Mutating a minibinder against a MalT-like TPR domain

Target, a MalT-like TPR region domain-containing protein from unclassified Candidatus Rokubacteria: MAGQEPAEPAAVLERLGEALALAAELSMRPEVAHCHFSLGKLYRRIGKTEQAQEHLTTATTMFREMDMRFWLAQAERELGKVTL

Starting binder, 93 residues: EEEEEEIEKFEEILEELKEERRKTNDAKDRKILAAYILALIIYLANAEIDAADAGDPDNPSMPIQILKKFKSEGFGKKHYKKIIKILKKLLKN

Predicted starting complex, target first:
Amino acid sequence: MAGQEPAEPAAVLERLGEALALAAELSMRPEVAHCHFSLGKLYRRIGKTEQAQEHLTTATTMFREMDMRFWLAQAERELGKVTL
Amino acid sequence: EEEEEEIEKFEEILEELKEERRKTNDAKDRKILAAYILALIIYLANAEIDAADAGDPDNPSMPIQILKKFKSEGFGKKHYKKIIKILKKLLKN
Repeated sequence: MAGQEPAEPAAVLERLGEALALAAELSMRPEVAHCHFSLGKLYRRIGKTEQAQEHLTTATTMFREMDMRFWLAQAERELGKVTL
Repeated sequence: EEEEEEIEKFEEILEELKEERRKTNDAKDRKILAAYILALIIYLANAEIDAADAGDPDNPSMPIQILKKFKSEGFGKKHYKKIIKILKKLLKN
């Protein structure tokens, strides 16, 4: 895994966690789904496969419920990278 | 270096939006500001995540669409016009 010059995953994780909490508090469902999608991508990139799978599964479920087909396809593609 | 300037500008905008929301008492306005704050956070996070993946999907429009909708509703025009201009410049470049 060459080229590991620094995303700062801790800062991005913290920022996304704050966004998720705010979006959930305000019942902003599209924003909640996007936070899960972004967290899933980040967790996959840092090698935390179980957390990536949890977040990407949540994102696909929510995008499907809201009929957000473009984002559903993106989230399913990312979930496929994690599950195999 | 240009990415560092963009990140610094977006971080300044994010702090300005958070401070503006803290001062705002109207519930509708606070929710609109939260939408902009969330869009910017999601954009910044995805820009960092996707910078390590070449093939980023070409859909940076969600923050811009939210800001344009805010403009059409007339709320907070002066500071949000500045934010829209900065976001458009960064997304074009």

The site was a largely helical face of the target, and the binder's second helix lay across it. Binder L38 sat among target A19, L22, A23, M28 and E31, with binder I41, I42, A45 and I49 continuing the nonpolar strip. Binder E11, D50 and D53 formed salt bridges with the target's basic side chains. All structures and outcomes here were computed, and none was confirmed by experiment.

Each step mutated the template, meaning the best design so far, and was judged against it.

Step 1. The D53→Y variant had improved predicted binding. In a binder loop, aspartate had paired with target R44 and R45, whereas tyrosine rested against R45. The binder shifted: its D50 lost the salt bridge to target K41, while its C-terminal L90 and L91 gained backbone hydrogen bonds to target W71 and H34. These new anchors may have outweighed the lost charge pairs. The variant became the template.

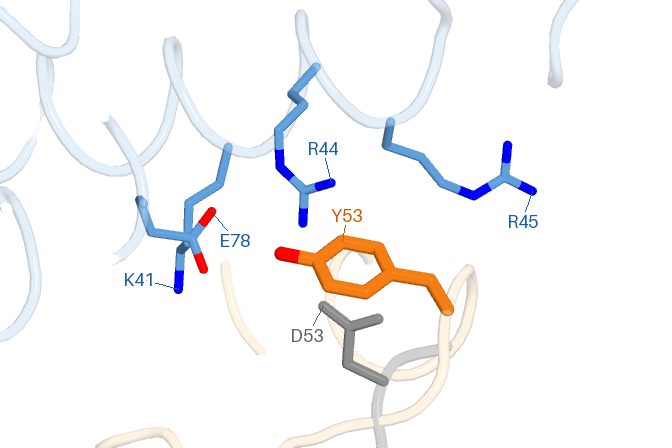
D53→Y near target K41, R44, R45 and E78, with the old side chain gray, the new one orange and target residues blue. The close-ups each come from a single predicted structure, whose polar contacts are dashed; the description keeps to bonds found in a majority of the models.

Step 2. Given L38→M, the model expected diminished binding. Methionine, unbranched and more flexible than leucine, met the same target residues. However, the binder moved and its L90 and L91 let go, which may have mattered more than the local fit.

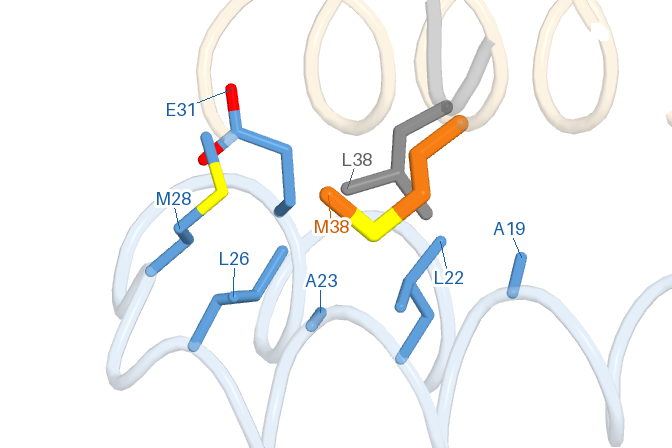
L38→M among target A19, L22, A23, M28 and E31.

Step 3. The modeled complex suggested that A34→S, D58→N and E73→S together loosened binding. Binder position 34, in the second helix, had grazed target L22 and L26 and now grazed only L26. The other positions had no lasting contact before or after. The binder again moved and lost its L90 and L91 anchors, though no single mutation could be blamed.

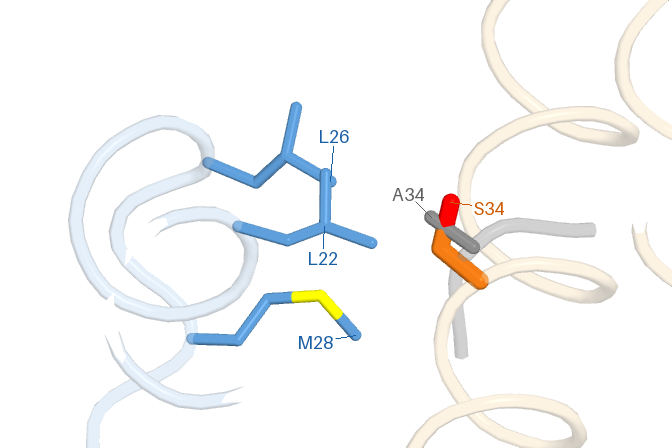
A34→S beside target L22, L26 and M28.

Step 4. By the model's reckoning, the variant with L38→M and N93→Q was a weaker binder than the template. Methionine missed target M28, and the binder's last residue lost its backbone hydrogen bond to target F70. Binder L90 and L91 lost their hydrogen bonds too, and a new salt bridge from binder K18 to target E18 apparently did not compensate.

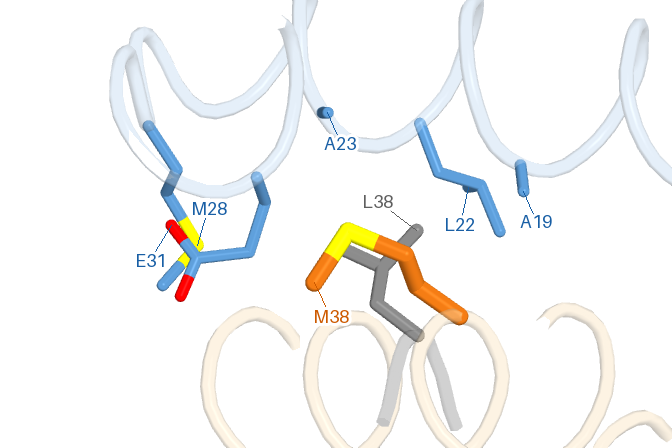
L38→M near target A19, L22, A23, M28 and E31.

Step 5. After E48→D and N59→M, the predicted interface was plausibly less stable. Glutamate in the second helix had leaned on target V12, which the shorter aspartate only brushed. Methionine in the third helix reached target W71, but the binder shifted and its L90 and L91 contacts disappeared.

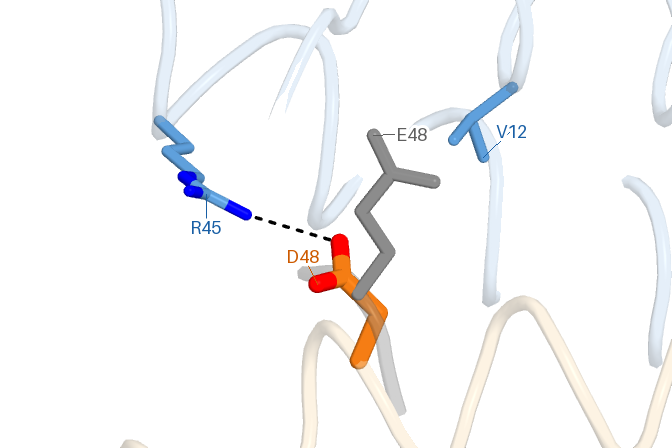
E48→D beside target V12 and R45.

Step 6. The binder was altered by R21→Q, and its predicted grip was greatly loosened. The model could no longer place it reliably on the target. Arginine in the first helix had only skimmed target L22 and L26, so its contacts did not explain so large an effect.

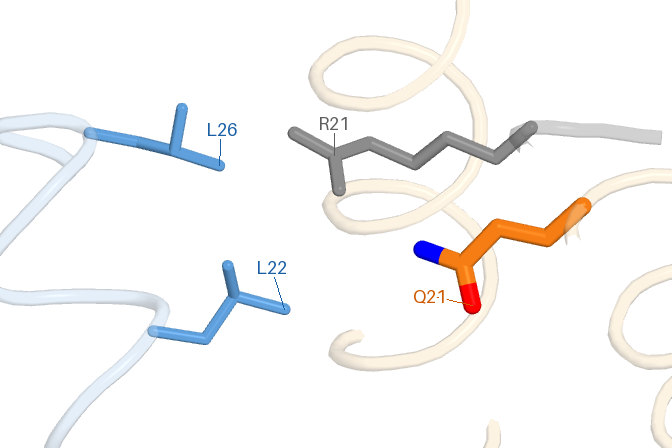
R21→Q near target L22 and L26.

Step 7. The variant combining L38→M, I41→L and D58→N had improved modeled binding. Methionine kept leucine's partners, binder L41 added target E18 to R15 and A19, and binder N58 made no lasting contact. In a shifted pose, binder K18 and R21 formed salt bridges with target E18 and E25, and binder A34 settled against target L26. Binder Y53 left target R45, and binder N46 lost its hydrogen bond to target K41.

L38→M had fared worse alone, so its effect probably depended on its neighbors, but no variant isolated the source of the gain. All three mutations entered the template.

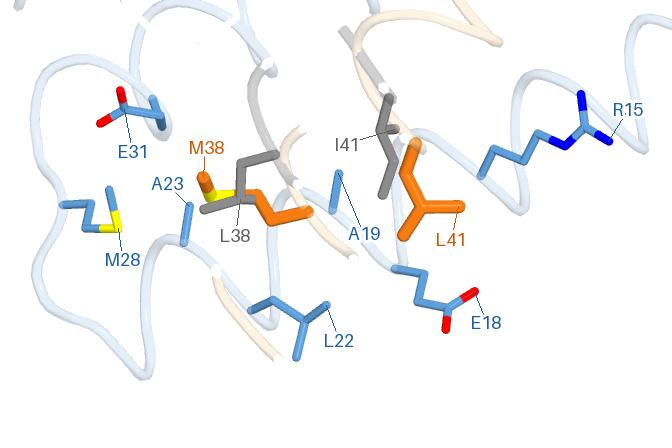
L38→M and I41→L against target R15, E18, A19, L22, A23, M28 and E31.

Step 8. With L41→M, L44→V and I49→V, the model expected sharply diminished binding. Along the second helix, binder M41 lost target R15, while V44 kept it. Isoleucine at 49 had touched target V12, S38, K41 and L42, but valine scarcely reached even V12. Thinner packing was a likely cause, and valine's poor helix propensity may have contributed.

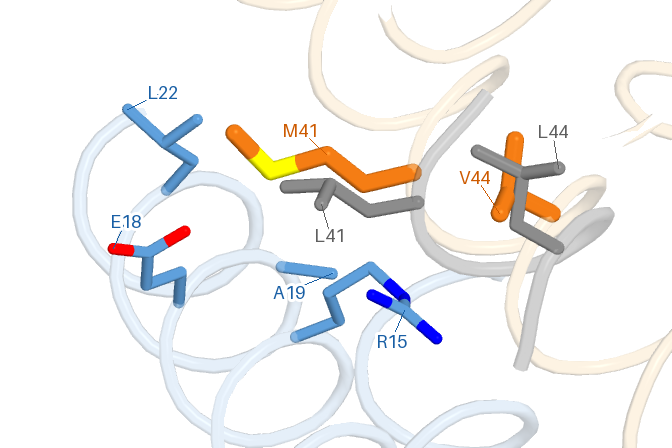
L41→M and L44→V near target R15, E18, A19 and L22.

Step 9. The modeled complex suggested that S61→G left binding about the same. Serine in the third helix had only brushed target H34, so glycine gave up little. Binder E48 also lost a backbone hydrogen bond to target R45, at no evident cost. The template was retained.

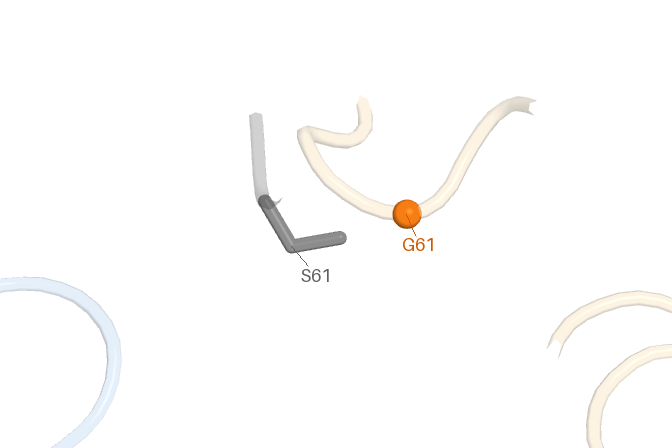
S61→G, with the old binder laid onto the new pose and no target residue close enough to draw.

Step 10. The model rated the variant with L44→G and I49→M a weaker binder. Glycine nearly abandoned target R15, against which leucine had rested. Methionine kept target V12, S38 and L42, lost K41, and gained R45, including a backbone hydrogen bond. Since glycine removes packing and tends to destabilize helices, it was the likelier cause, though it was not tested alone.

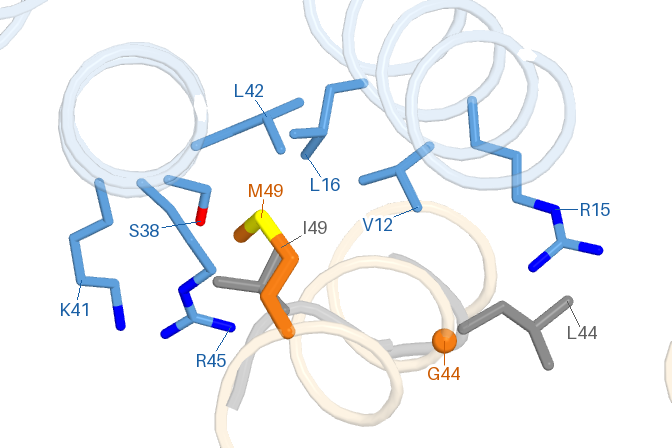
L44→G and I49→M near target V12, R15, S38, K41, L42 and R45.

Step 11. Following A34→S, I42→L and N59→I, the modeled interface was plausibly as stable as before. Binder S34 stayed against target L26, and binder L42 kept target C35 but lost E31. Binder positions 53 and 59 left target W71, while binder M62 gained target H34. These small exchanges may have balanced, and none was carried forward.

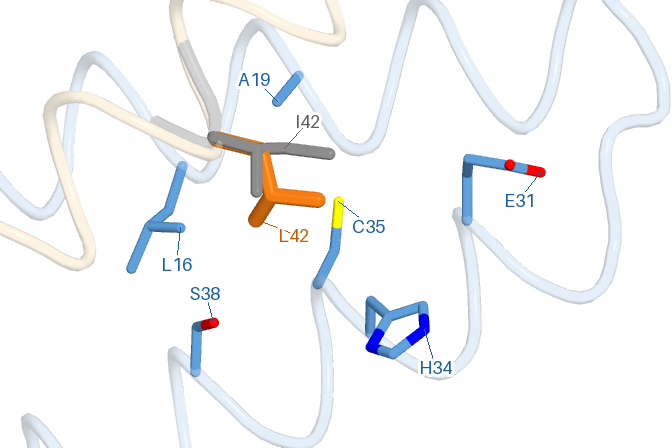
I42→L near target E31, H34, C35 and S38.

Step 12. The binder received M38→L, Y53→D and S61→G, and its computed grip became far looser. Leucine lost target M28, and aspartate exchanged tyrosine's contact with target W71 for a salt bridge to R44. S61→G had been neutral alone, which pointed toward the two reversions without separating them.

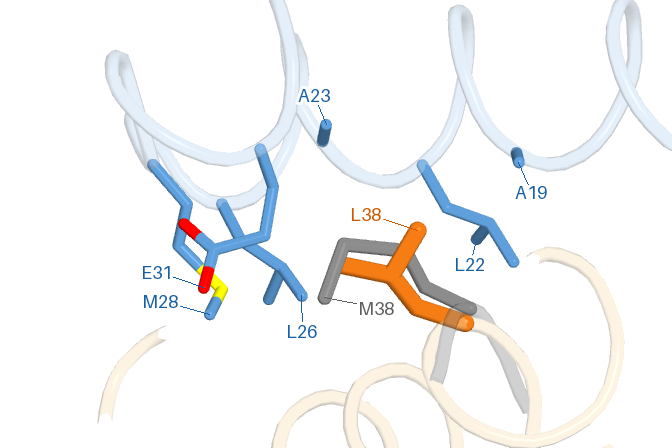
M38→L among target A19, L22, A23, M28 and E31.

Step 13. The variant with M38→L and Y53→V had severely impaired predicted binding. This time leucine kept all of methionine's partners, but valine did not reach target W71. The binder shifted and its A34 left target L26. Losing the aromatic ring was a plausible cause here and in step 12, although M38→L accompanied it both times.

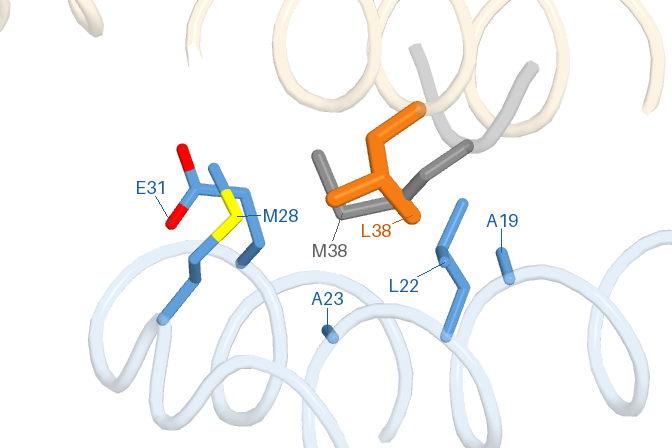
M38→L beside target A19, L22, A23, M28 and E31.

Step 14. Given R21→I and M38→G, the model expected far poorer binding and found no dependable placement for the binder. Isoleucine could not reproduce arginine's salt bridge with target E25, and glycine had no side chain to fill the patch around target L22 and M28. Either loss might have sufficed.

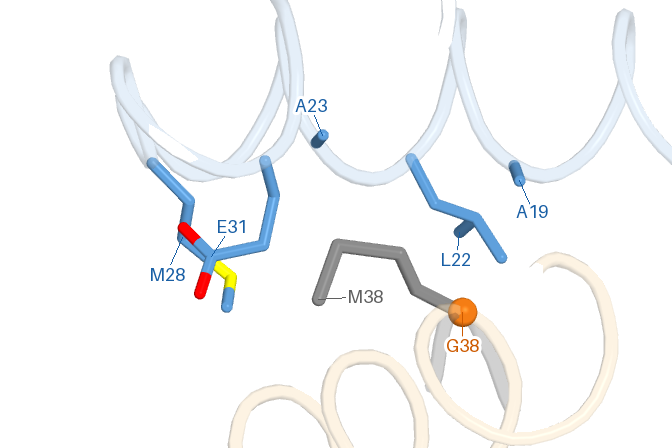
M38→G near target A19, L22, A23, M28 and E31.

Step 15. The modeled complex suggested that E11→L made little difference to binding. The first helix's salt bridge with target R15 became a glancing contact, and binder L44 also left R15. That charge pair therefore seemed dispensable, perhaps because water competes for such pairs. The template kept its glutamate.

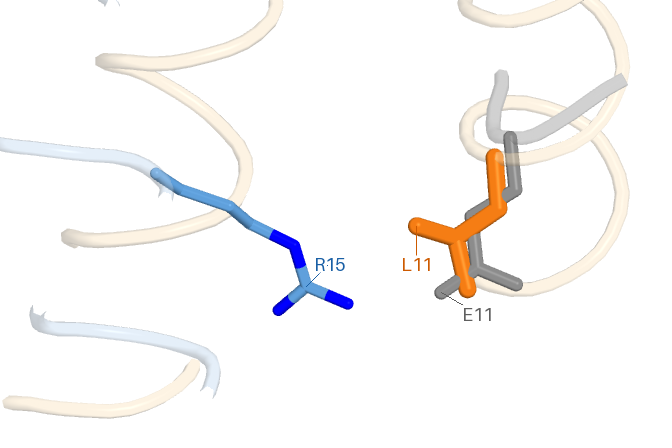
E11→L beside target R15.

Step 16. By the model's reckoning, the variant with A34→S and P60→I was a much stronger binder. Serine lay against target L26 as alanine had. Proline in the third helix had brushed target W71, whereas isoleucine had no lasting contact. Elsewhere, binder M38 traded target A19 for L26, binder N46 regained its hydrogen bond to target K41, and binder M62 met target H34. Binder L44 and I49 lost target R15 and S38, respectively.

These contacts did not readily explain the size of the gain. Replacing a rigid proline may have let the third helix settle differently, but P60→I was never tried alone. Both mutations entered the template.

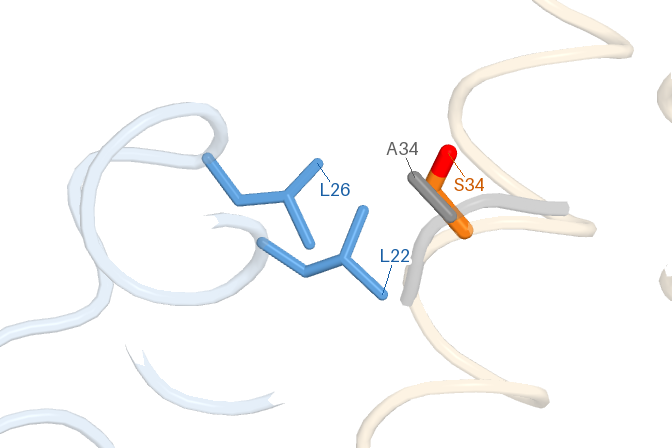
A34→S beside target L22 and L26.

Step 17. After I66→V, the predicted interface was about as stable as before. The smaller side chain in the third helix kept target E31 and added M28, while binder R21 lost its salt bridge to target E25 and binder M38 left target L26. Arginine's apparent importance thus seemed to involve more than that bridge. The template stayed.

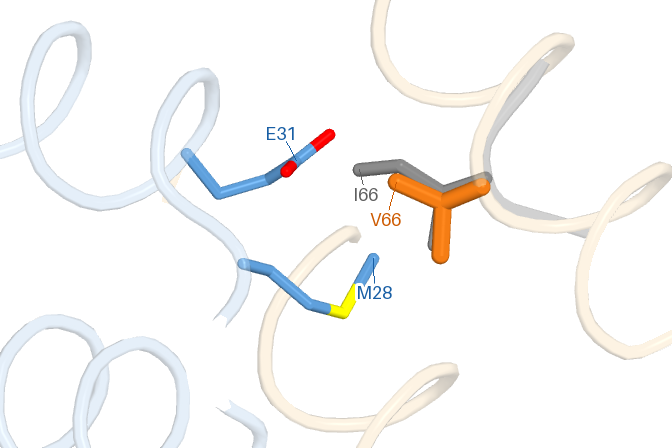
I66→V near target M28 and E31.

Step 18. The binder was changed by E1→S, I42→L and Q65→N, and its expected grip stayed much as it was. Binder positions 1 and 65 made no lasting contact in either form. Leucine at 42 kept target C35 and traded E31 for H34. As in step 11, either isomer seemed to fit, and the template was kept.

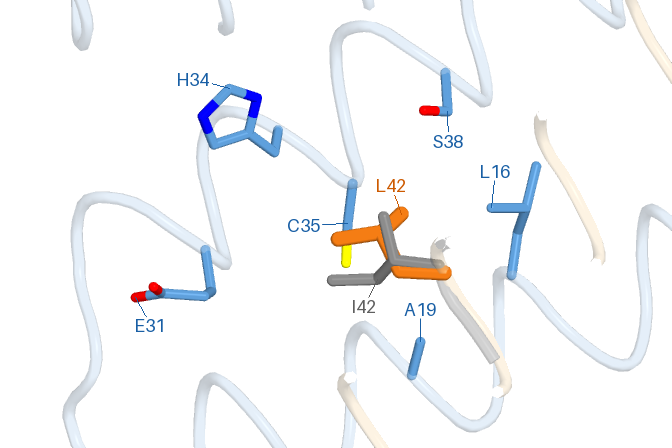
I42→L beside target E31, H34, C35 and S38.

Step 19. The A45→L variant had greatly impaired computed binding. Alanine in the second helix had sat against target L16. Leucine touched both L16 and R15, but binder E48 lost target V12. The larger side chain probably crowded a close approach between helices, so added contact did not mean a better fit.

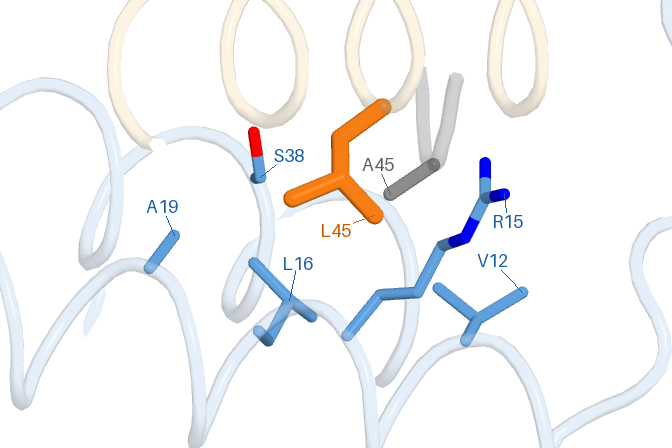
A45→L among target V12, R15, L16, A19 and S38.

The best design came from step 16 and carried A34→S, L38→M, I41→L, D53→Y, D58→N and P60→I. Its predicted binding was far better than the start's, and the model was confident in its interface.

Final binder: EEEEEEIEKFEEILEELKEERRKTNDAKDRKILSAYIMALLIYLANAEIDAAYAGDPNNISMPIQILKKFKSEGFGKKHYKKIIKILKKLLKN

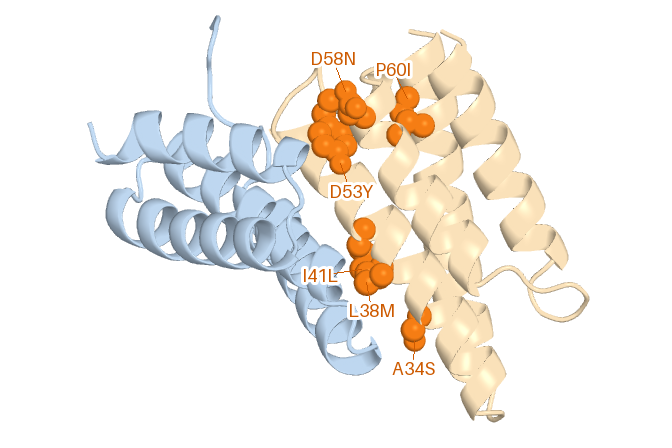
The final complex, with the target pale blue, the binder pale orange and side chains that differ from the start as orange spheres.

The predictions favored a largely nonpolar strip on the binder's second helix, with each side chain sized to its place. Binder position 38 suited a long hydrophobic residue, ultimately methionine, against target L22, A23, L26 and M28. Leucine at 41 covered target R15, E18 and A19, and isoleucine or leucine at 42 met target C35. Position 45 favored small alanine against target L16, while 49 appeared to need isoleucine's bulk near target V12 and L42.

Around this strip, binder N46 hydrogen-bonded to target S38 and K41, and binder K18 and R21 paired with target E18 and E25. Third-helix M62, I66 and F70 rested on target H34, E31 and M28. Tyrosine was preferred to aspartate at binder position 53, although it was not among the final interface's main contacts, and S34 with I60 was favored as a pair.

The predictions argued most directly against replacing binder R21 or enlarging A45. On evidence from combined mutations, they also disfavored glycine at binder positions 38 and 44, and shorter side chains at 48 and 49.